User: The site of interest on this bacterial plasmid stabilization protein poses a mixed chemical problem: small greasy patches lie among positive, negative and polar side chains, so a binder has to bury nonpolar groups without leaving charges unanswered. The binder is a nanobody, and each chain is numbered straight through from its first residue.
Target, plasmid stabilization protein: MRRSTNTRLSIVSRYYTLSAKAQRDIHSIAKQSMANFGEMQTREYVTGLKEVLGGLAINPDKGKSFTNKSDQREYCYLRYMSHVVYYRQRERDIFIIRILHRRMLPERHL
Starting nanobody: EVQLLESGGGLVQAGDSLRLSCAASGRTFSNYDTGWFRQAPGKEREFVAAIEVIIPITYYADSVKGRFTISRDNAKNTVYLQMNSLKPEDTAIYYCAAINAWFVSDIRSASSYAYWGQGTQVTVSS

Predicted starting complex, target first:
């Protein structure tokens, strides 16, 4: 894939969309990280997470899949540091469902 | 989508202060970083200041650093630009702009911003 340069010098052709719960997950992650590790580490963590989400939008096949027994739906996931990004692919974007700590069971929180 | 409305512009004398407001409606304000840009007649739109929402880090253009202060009131869905020690060269239309805080972007670049207000005129006479 190559960038179109008509009136734009940009790359992007796909994007991600956060669920309301995923947005709250990120705010909670940032708040907890500020409390435990301070501003510099929190900035690095959040910036890295945004980069991972952007990369996932470009290449959604980077994650793995599983079927959630509770609702019989297929979910995709990718680990980032201490958290797991749960998402599904849609026609023009990826939909970020949750971003949960790696110790949490997805069946209870998806 | 978010809608932005600037207010607080006007005509002042050099050395005076003004406070601009950027009120947001529509989607929740907590999803957006906010920037201020300005455009003088015959010039390109230039970056003034910005504030992140996830971690409230502030950014300033060198020409305004120390004189302007950006702040955010999440309860009111409003970002403020306090402009002190105004100079004639600060004369411009001031625009607030918003970008999804969850995307990796250059917060100083106008091309990163998806949503823009209509602008408010600031005129500083000598």
What does the starting design use to meet this surface?

Expert: Mostly its second and third binding loops, CDR2 and CDR3. On the target, helices supply I26, A30 and V46 as greasy surface, with Q23, H27, E39, R43, K50 and E51 as polar or charged neighbours; strands add Y16 and L18. In the binder, W102 in CDR3 covers L18, Q23, I26 and H27, while its backbone hydrogen-bonds to Y16. I54, I55 and I57 in CDR2 form a nonpolar group over V46, R43 and nearby residues. A101, F103 and V104 extend the CDR3 contact, and S30 and N31 in CDR1 reach H27 and Q23. All of this is computed: the structures and the effects of each change come from a structure prediction model's view of the interface, and no experiment has confirmed them.

User: Take a double variant of that baseline, I55→H in CDR2 with A101→W in CDR3. How does it fare?

Expert: The modelled interaction gets much weaker, so the baseline stays as it is. I55 had been resting against the target's E39, T42, R43 and V46, and A101 had offered a backbone hydrogen bond to K50. With both replacements in place, the model no longer settles on a reliable placement, so no new contacts can be read. Putting a polar ring where a greasy side chain sat, or a very large side chain where a tiny one sat, could each be harmful; this pair can't tell them apart.

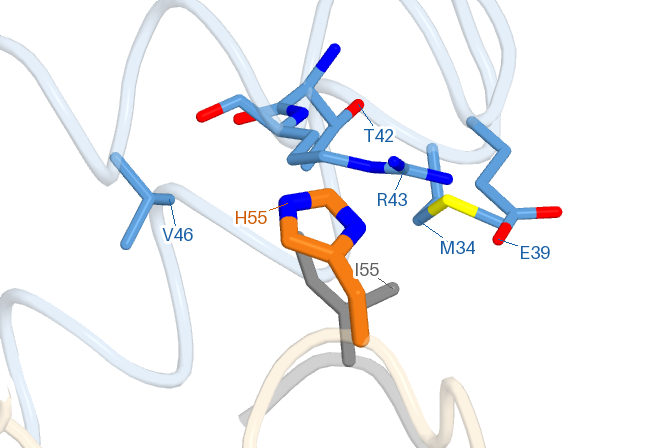
I55→H in the binder, near the target's M34, E39, T42, R43 and V46, with the old side chain gray, the new one orange and the target's residues blue. Throughout, dashed lines are the polar contacts of just the one model drawn; only those that persist from model to model count as bonds in the text.

User: In CDR1, what does the replacement S30→M do?

Expert: It is predicted to be neutral, and the baseline is unchanged. S30 holds the target's H27 through a backbone hydrogen bond, and M30 keeps that bond while also laying its side chain against H27. The likely reason for the small effect is that the original bond never depended on the serine side chain, and the added contact seems to bring little.

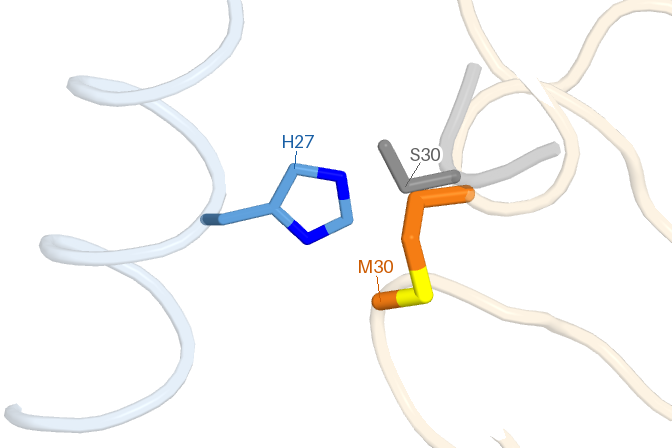
S30→M in the binder, beside the target's H27.

User: W102 is the large aromatic residue in CDR3. What if it is cut back, W102→A?

Expert: That replacement is predicted to be deleterious, and W102 stays in the baseline. The tryptophan covers the target's L18, Q23, I26 and H27, and its backbone bonds to Y16. The alanine variant has no dependable predicted placement, so its contacts can't be listed. Presumably a methyl group is simply too small to replace the broad nonpolar surface of the ring.

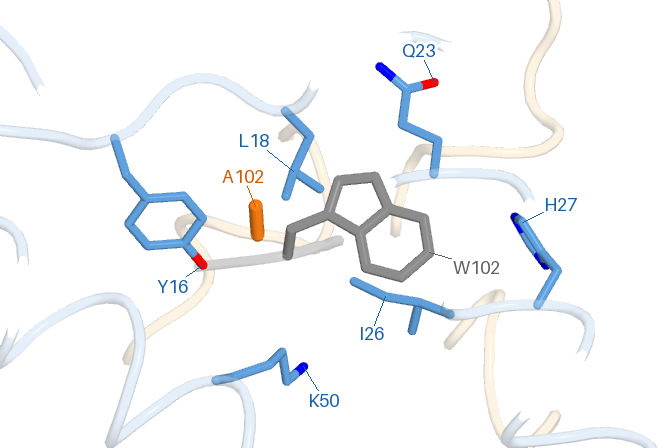
W102→A in the binder, with the target's Y16, L18, Q23, I26, H27 and K50.

User: And if the position stays aromatic but becomes tyrosine, W102→Y?

Expert: The modelled interaction gets stronger, and Y102 is carried forward into the baseline. Y102 keeps everything W102 had: the backbone bond to the target's Y16 and the packing against L18, Q23, I26 and H27. It also gains a hydrogen bond to H27. Elsewhere, N31 loses its bond to Q23 and I54 loses its contact with V46. A somewhat smaller aromatic ring may suit this spot better, though the contacts don't settle whether size or the new bond matters more.

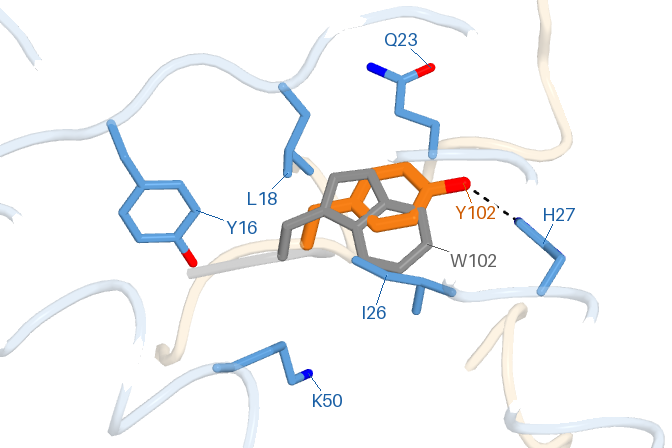
W102→Y in the binder, with the target's Y16, L18, Q23, I26, H27 and K50.

User: With Y102 in the baseline, what about I55→L in CDR2, one greasy side chain for another of the same size?

Expert: There is no real change in the prediction, and I55 is kept. In this baseline I55 touches the target's T42, R43 and V46; L55 shifts to A30 and T42. The two side chains have equal bulk and similar greasiness, which probably explains why one set of contacts can stand in for the other.

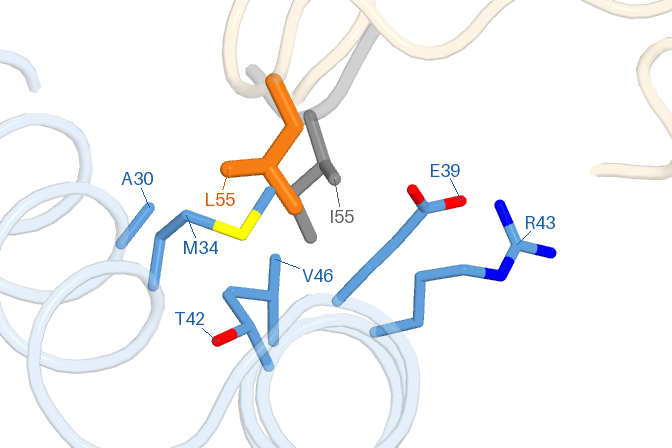
I55→L in the binder, with the target's A30, M34, E39, T42, R43 and V46.

User: E52 is an acidic residue in CDR2. What happens with E52→Y?

Expert: The variant is predicted to be strongly deleterious, so E52 remains. The contacts don't explain why: E52 has no steady partner on the target in this baseline, and Y52 comes without a trustworthy placement. One possible factor is charge, since the replacement removes a negative group from a neighbourhood containing the target's positive R43 and K50.

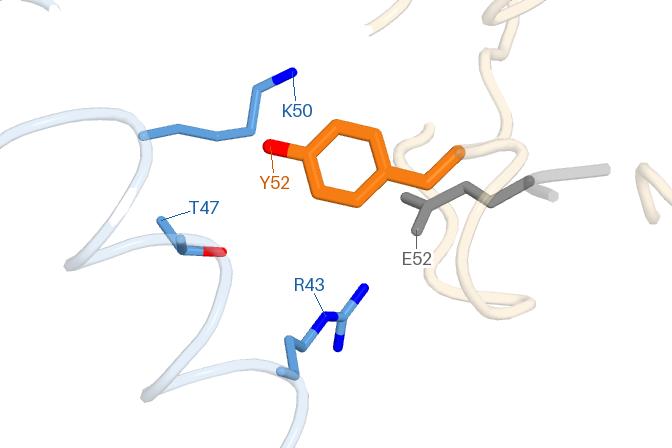
E52→Y in the binder, near the target's R43, T47 and K50.

User: Two CDR2 replacements together: I57→Y and Y59→E. Where does that leave the interaction?

Expert: About where it was; the pair is predicted to be neutral and isn't carried forward. I57 lies against the target's E39 and R43, and Y57 keeps only R43. Y59 had hydrogen-bonded to R43, whereas E59 finds no lasting partner. Losing those contacts without a visible penalty suggests that they contribute modestly here, although two opposing effects could also cancel.

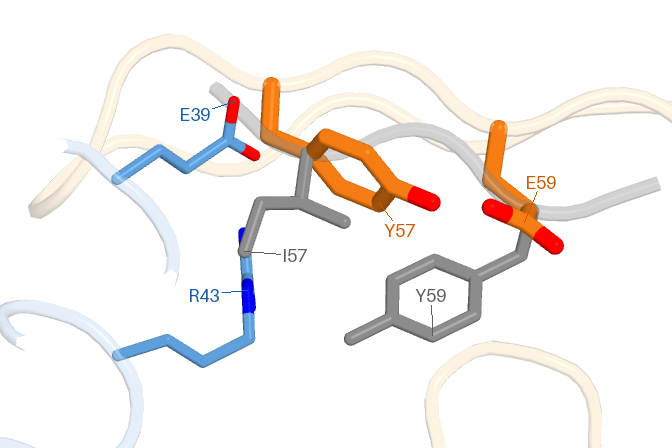
I57→Y and Y59→E in the binder, with the target's E39 and R43.

User: At the CDR3 position V104, how is a bulky aromatic received, V104→Y?

Expert: Poorly: the modelled interaction gets weaker, and V104 stays. The valine sits against the target's K50 and E51, while Y104 touches only E51. The larger side chain probably fits less well beside K50 than a compact nonpolar one.

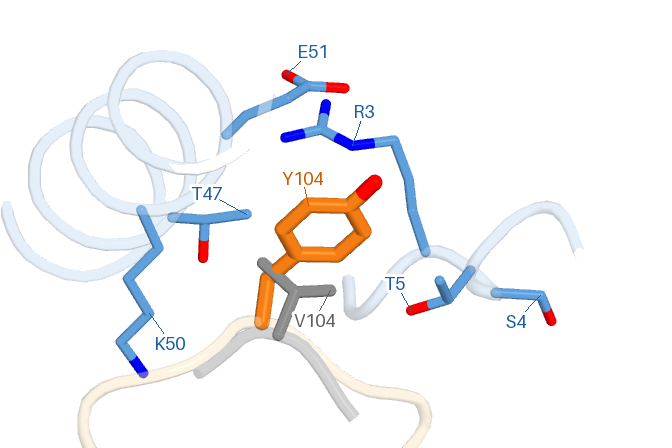
V104→Y in the binder, with the target's R3, S4, T5, T47, K50 and E51.

User: Back in CDR2, what does I57→F do by itself?

Expert: Nothing appreciable; it is predicted to be neutral, and I57 stays in the baseline. F57 rests against the target's E39 and R43 just as I57 does. Nearby, I55 trades its contact with V46 for one with A30. Swapping one nonpolar side chain for a larger one appears to leave the main chemistry here intact, since the partners are still the same charged pair.

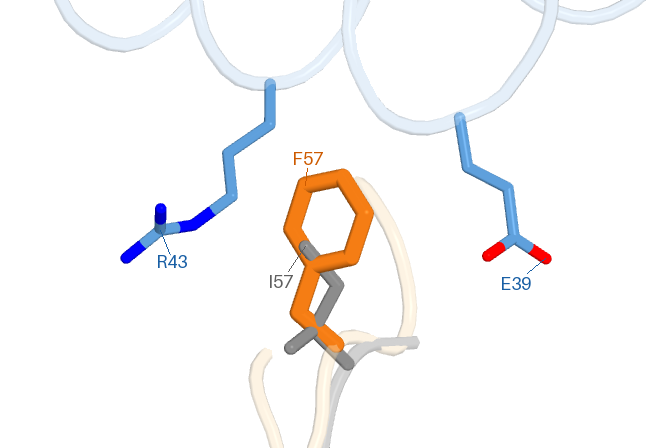
I57→F in the binder, with the target's E39 and R43.

User: Position 102 now holds tyrosine. What if it takes a long, positively charged side chain, Y102→R?

Expert: The modelled interaction gets far weaker, and Y102 is retained. Y102 covers the target's L18, Q23, I26 and H27, bonds to H27, and uses its backbone to reach Y16. With R102, the model can't place the binder with confidence. Arginine likely pays a cost for bringing charge to a partly greasy surface, and it offers no aromatic ring in return.

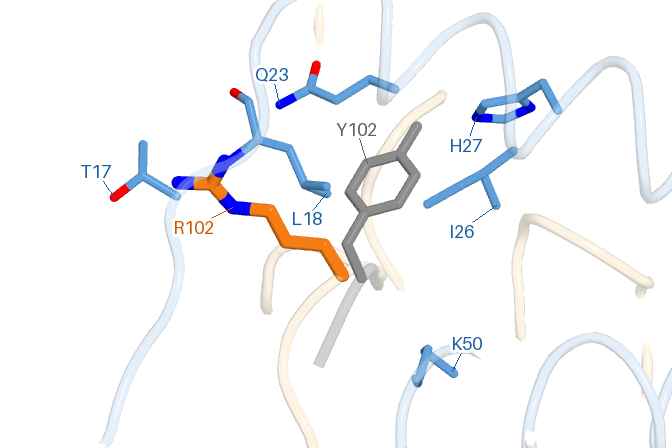
Y102→R in the binder, with the target's T17, L18, Q23, I26, H27 and K50.

User: Consider a CDR3 pair, Y102→N with V104→I. What does the model make of it?

Expert: The pair is predicted to be highly deleterious, and neither replacement is kept. The baseline's Y102 contacts are those just described, and V104 lies on the target's K50 and E51; the variant has no reliable arrangement to compare with them. A small polar asparagine lacks the ring's nonpolar surface, which is a plausible cause, but this variant alone can't clear or blame I104.

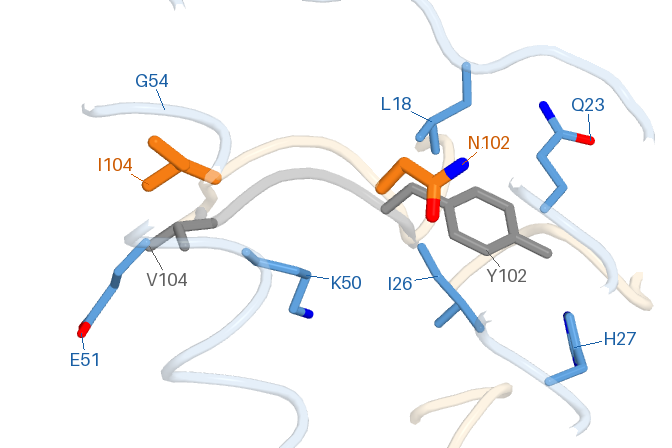
Y102→N and V104→I in the binder, with the target's L18, Q23, I26, H27, K50, E51 and G54.

User: A101 is the small residue just before it. How does A101→I behave?

Expert: It makes the modelled interaction much weaker, so A101 stays. Alanine's role is a backbone hydrogen bond to the target's K50. That bond doesn't use the side chain, yet the isoleucine variant has no confident placement. Extra bulk probably disturbs the way this stretch of CDR3 sits.

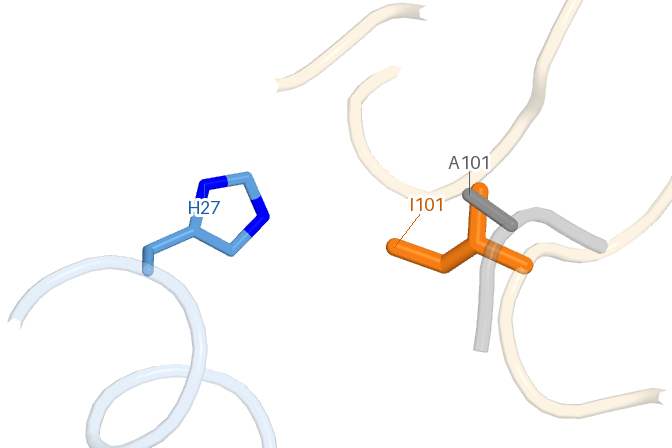
A101→I in the binder, near the target's H27.

User: Now a pair across two loops: I57→T in CDR2 and V104→I in CDR3. What is its effect?

Expert: It is predicted to be strongly beneficial, and both replacements join Y102 in the baseline. I57 had packed against the target's E39 and R43; T57 instead hydrogen-bonds to R43. I104 keeps the valine's contacts with K50 and E51. A small polar side chain beside a charged residue and a slightly larger greasy one at 104 are both reasonable chemistry, but they were introduced together, so the gain can't be divided between them.

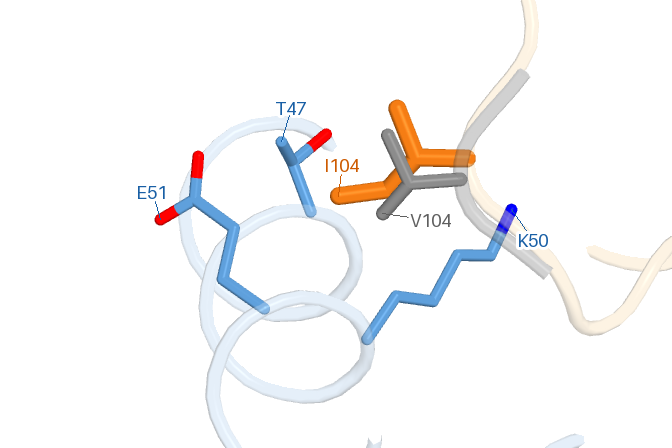
V104→I in the binder, with the target's T47, K50 and E51.

User: On that baseline, what if tyrosine gives up its hydroxyl, Y102→F?

Expert: The modelled interaction gets stronger again, and F102 is carried forward. F102 keeps the backbone bond to the target's Y16 and the packing on L18, Q23 and I26, but loses both the packing and the hydrogen bond to H27. N31 regains its bond to Q23. So the bond from Y102 to H27 seems dispensable, and a purely nonpolar ring of this size may suit L18 and I26 better.

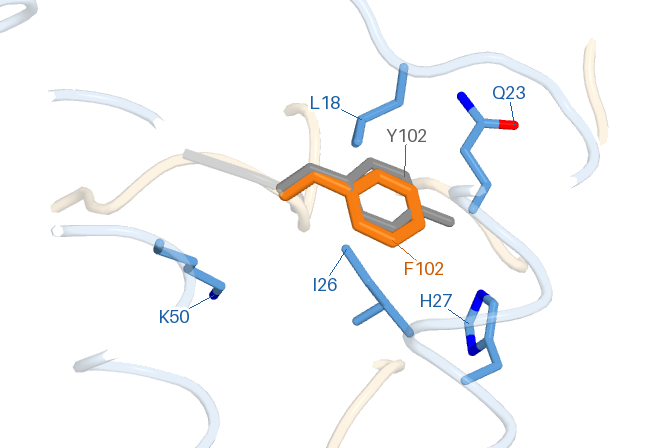
Y102→F in the binder, with the target's L18, Q23, I26, H27 and K50.

User: And two more CDR2 replacements together, E52→M and I54→W?

Expert: Predicted to be severely deleterious, so E52 and I54 both stay. In the current baseline E52 forms a salt bridge with the target's R43, and I54 packs on I26 and V46. In the variant, M52 lies on K50, W54 lies on R43, and the whole binder settles in a different pose. Losing the charge pairing and adding bulk could each contribute; the pair doesn't separate them.

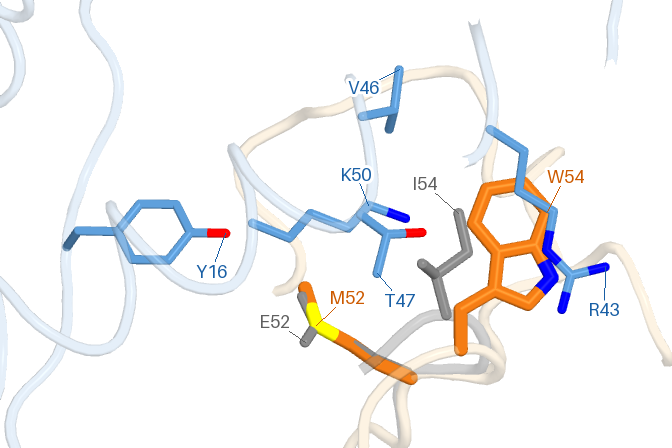
E52→M and I54→W in the binder, with the target's Y16, R43, V46, T47 and K50.

User: What does I54→S do on its own?

Expert: It leaves the modelled interaction far weaker, and the baseline keeps I54. The isoleucine packs on the target's I26 and V46, and the serine variant has no dependable placement. A small polar side chain probably can't supply the greasy contact that those two residues favour.

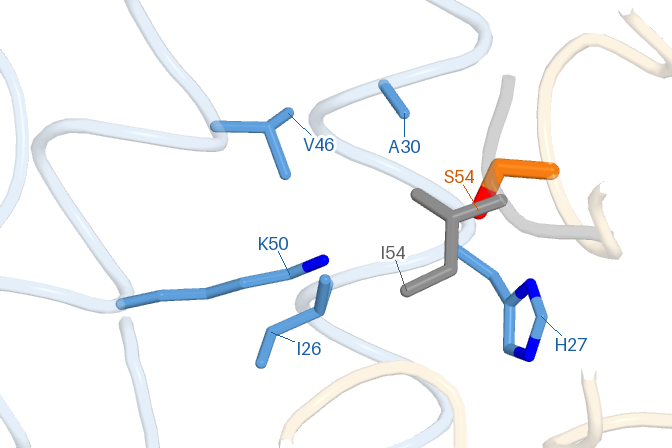
I54→S in the binder, with the target's I26, H27, A30, V46 and K50.

User: Which design stands as the best after all of these comparisons?

Expert: The baseline carrying I57→T, W102→F and V104→I relative to the start. Its modelled interaction is much stronger than the starting design's, and its interface is predicted with confidence.
Best design: EVQLLESGGGLVQAGDSLRLSCAASGRTFSNYDTGWFRQAPGKEREFVAAIEVIIPTTYYADSVKGRFTISRDNAKNTVYLQMNSLKPEDTAIYYCAAINAFFISDIRSASSYAYWGQGTQVTVSS

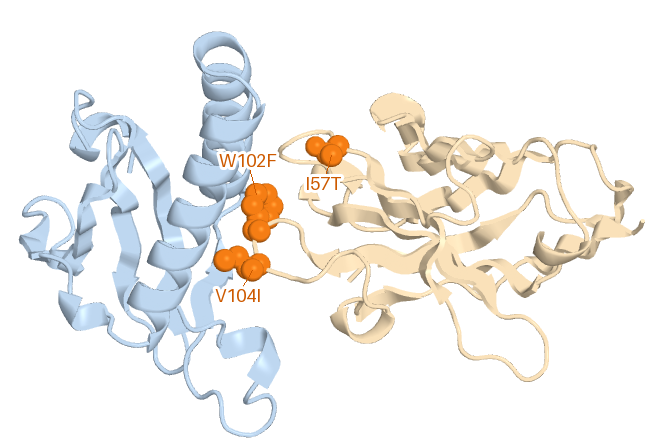
The whole final complex, target pale blue and binder pale orange, with the side chains that differ from the start, at 57, 102 and 104, as orange spheres.

User: What, then, does this target want from a binder?

Expert: The predictions favor a mid-sized aromatic at 102, against the target's L18, Q23 and I26. Phenylalanine does better than tyrosine, and tyrosine better than tryptophan; alanine and arginine both fail, as does asparagine in a pair. At 54, they favor a greasy isoleucine over I26 and V46, and serine is a poor substitute. Position 55 also suits a nonpolar side chain, with isoleucine and leucine about equal.

Charge matters too. E52 is best kept acidic, facing R43 in the final model, since tyrosine there is costly even though the contacts don't fully show why. Position 101 should stay small: isoleucine alone is damaging, and tryptophan fails in a pair. At 104, a compact greasy residue beside K50 and E51 is preferred to tyrosine. Threonine at 57 hydrogen-bonds to E39 and R43 in the final model, but its benefit is known only together with I104, while tyrosine (in a pair) and phenylalanine change little there. S30 mainly contributes its backbone, so its side chain appears tolerant.

The things to avoid are polar or charged replacements over the I26 patch, bulk at 101, and the loss of the acid at 52.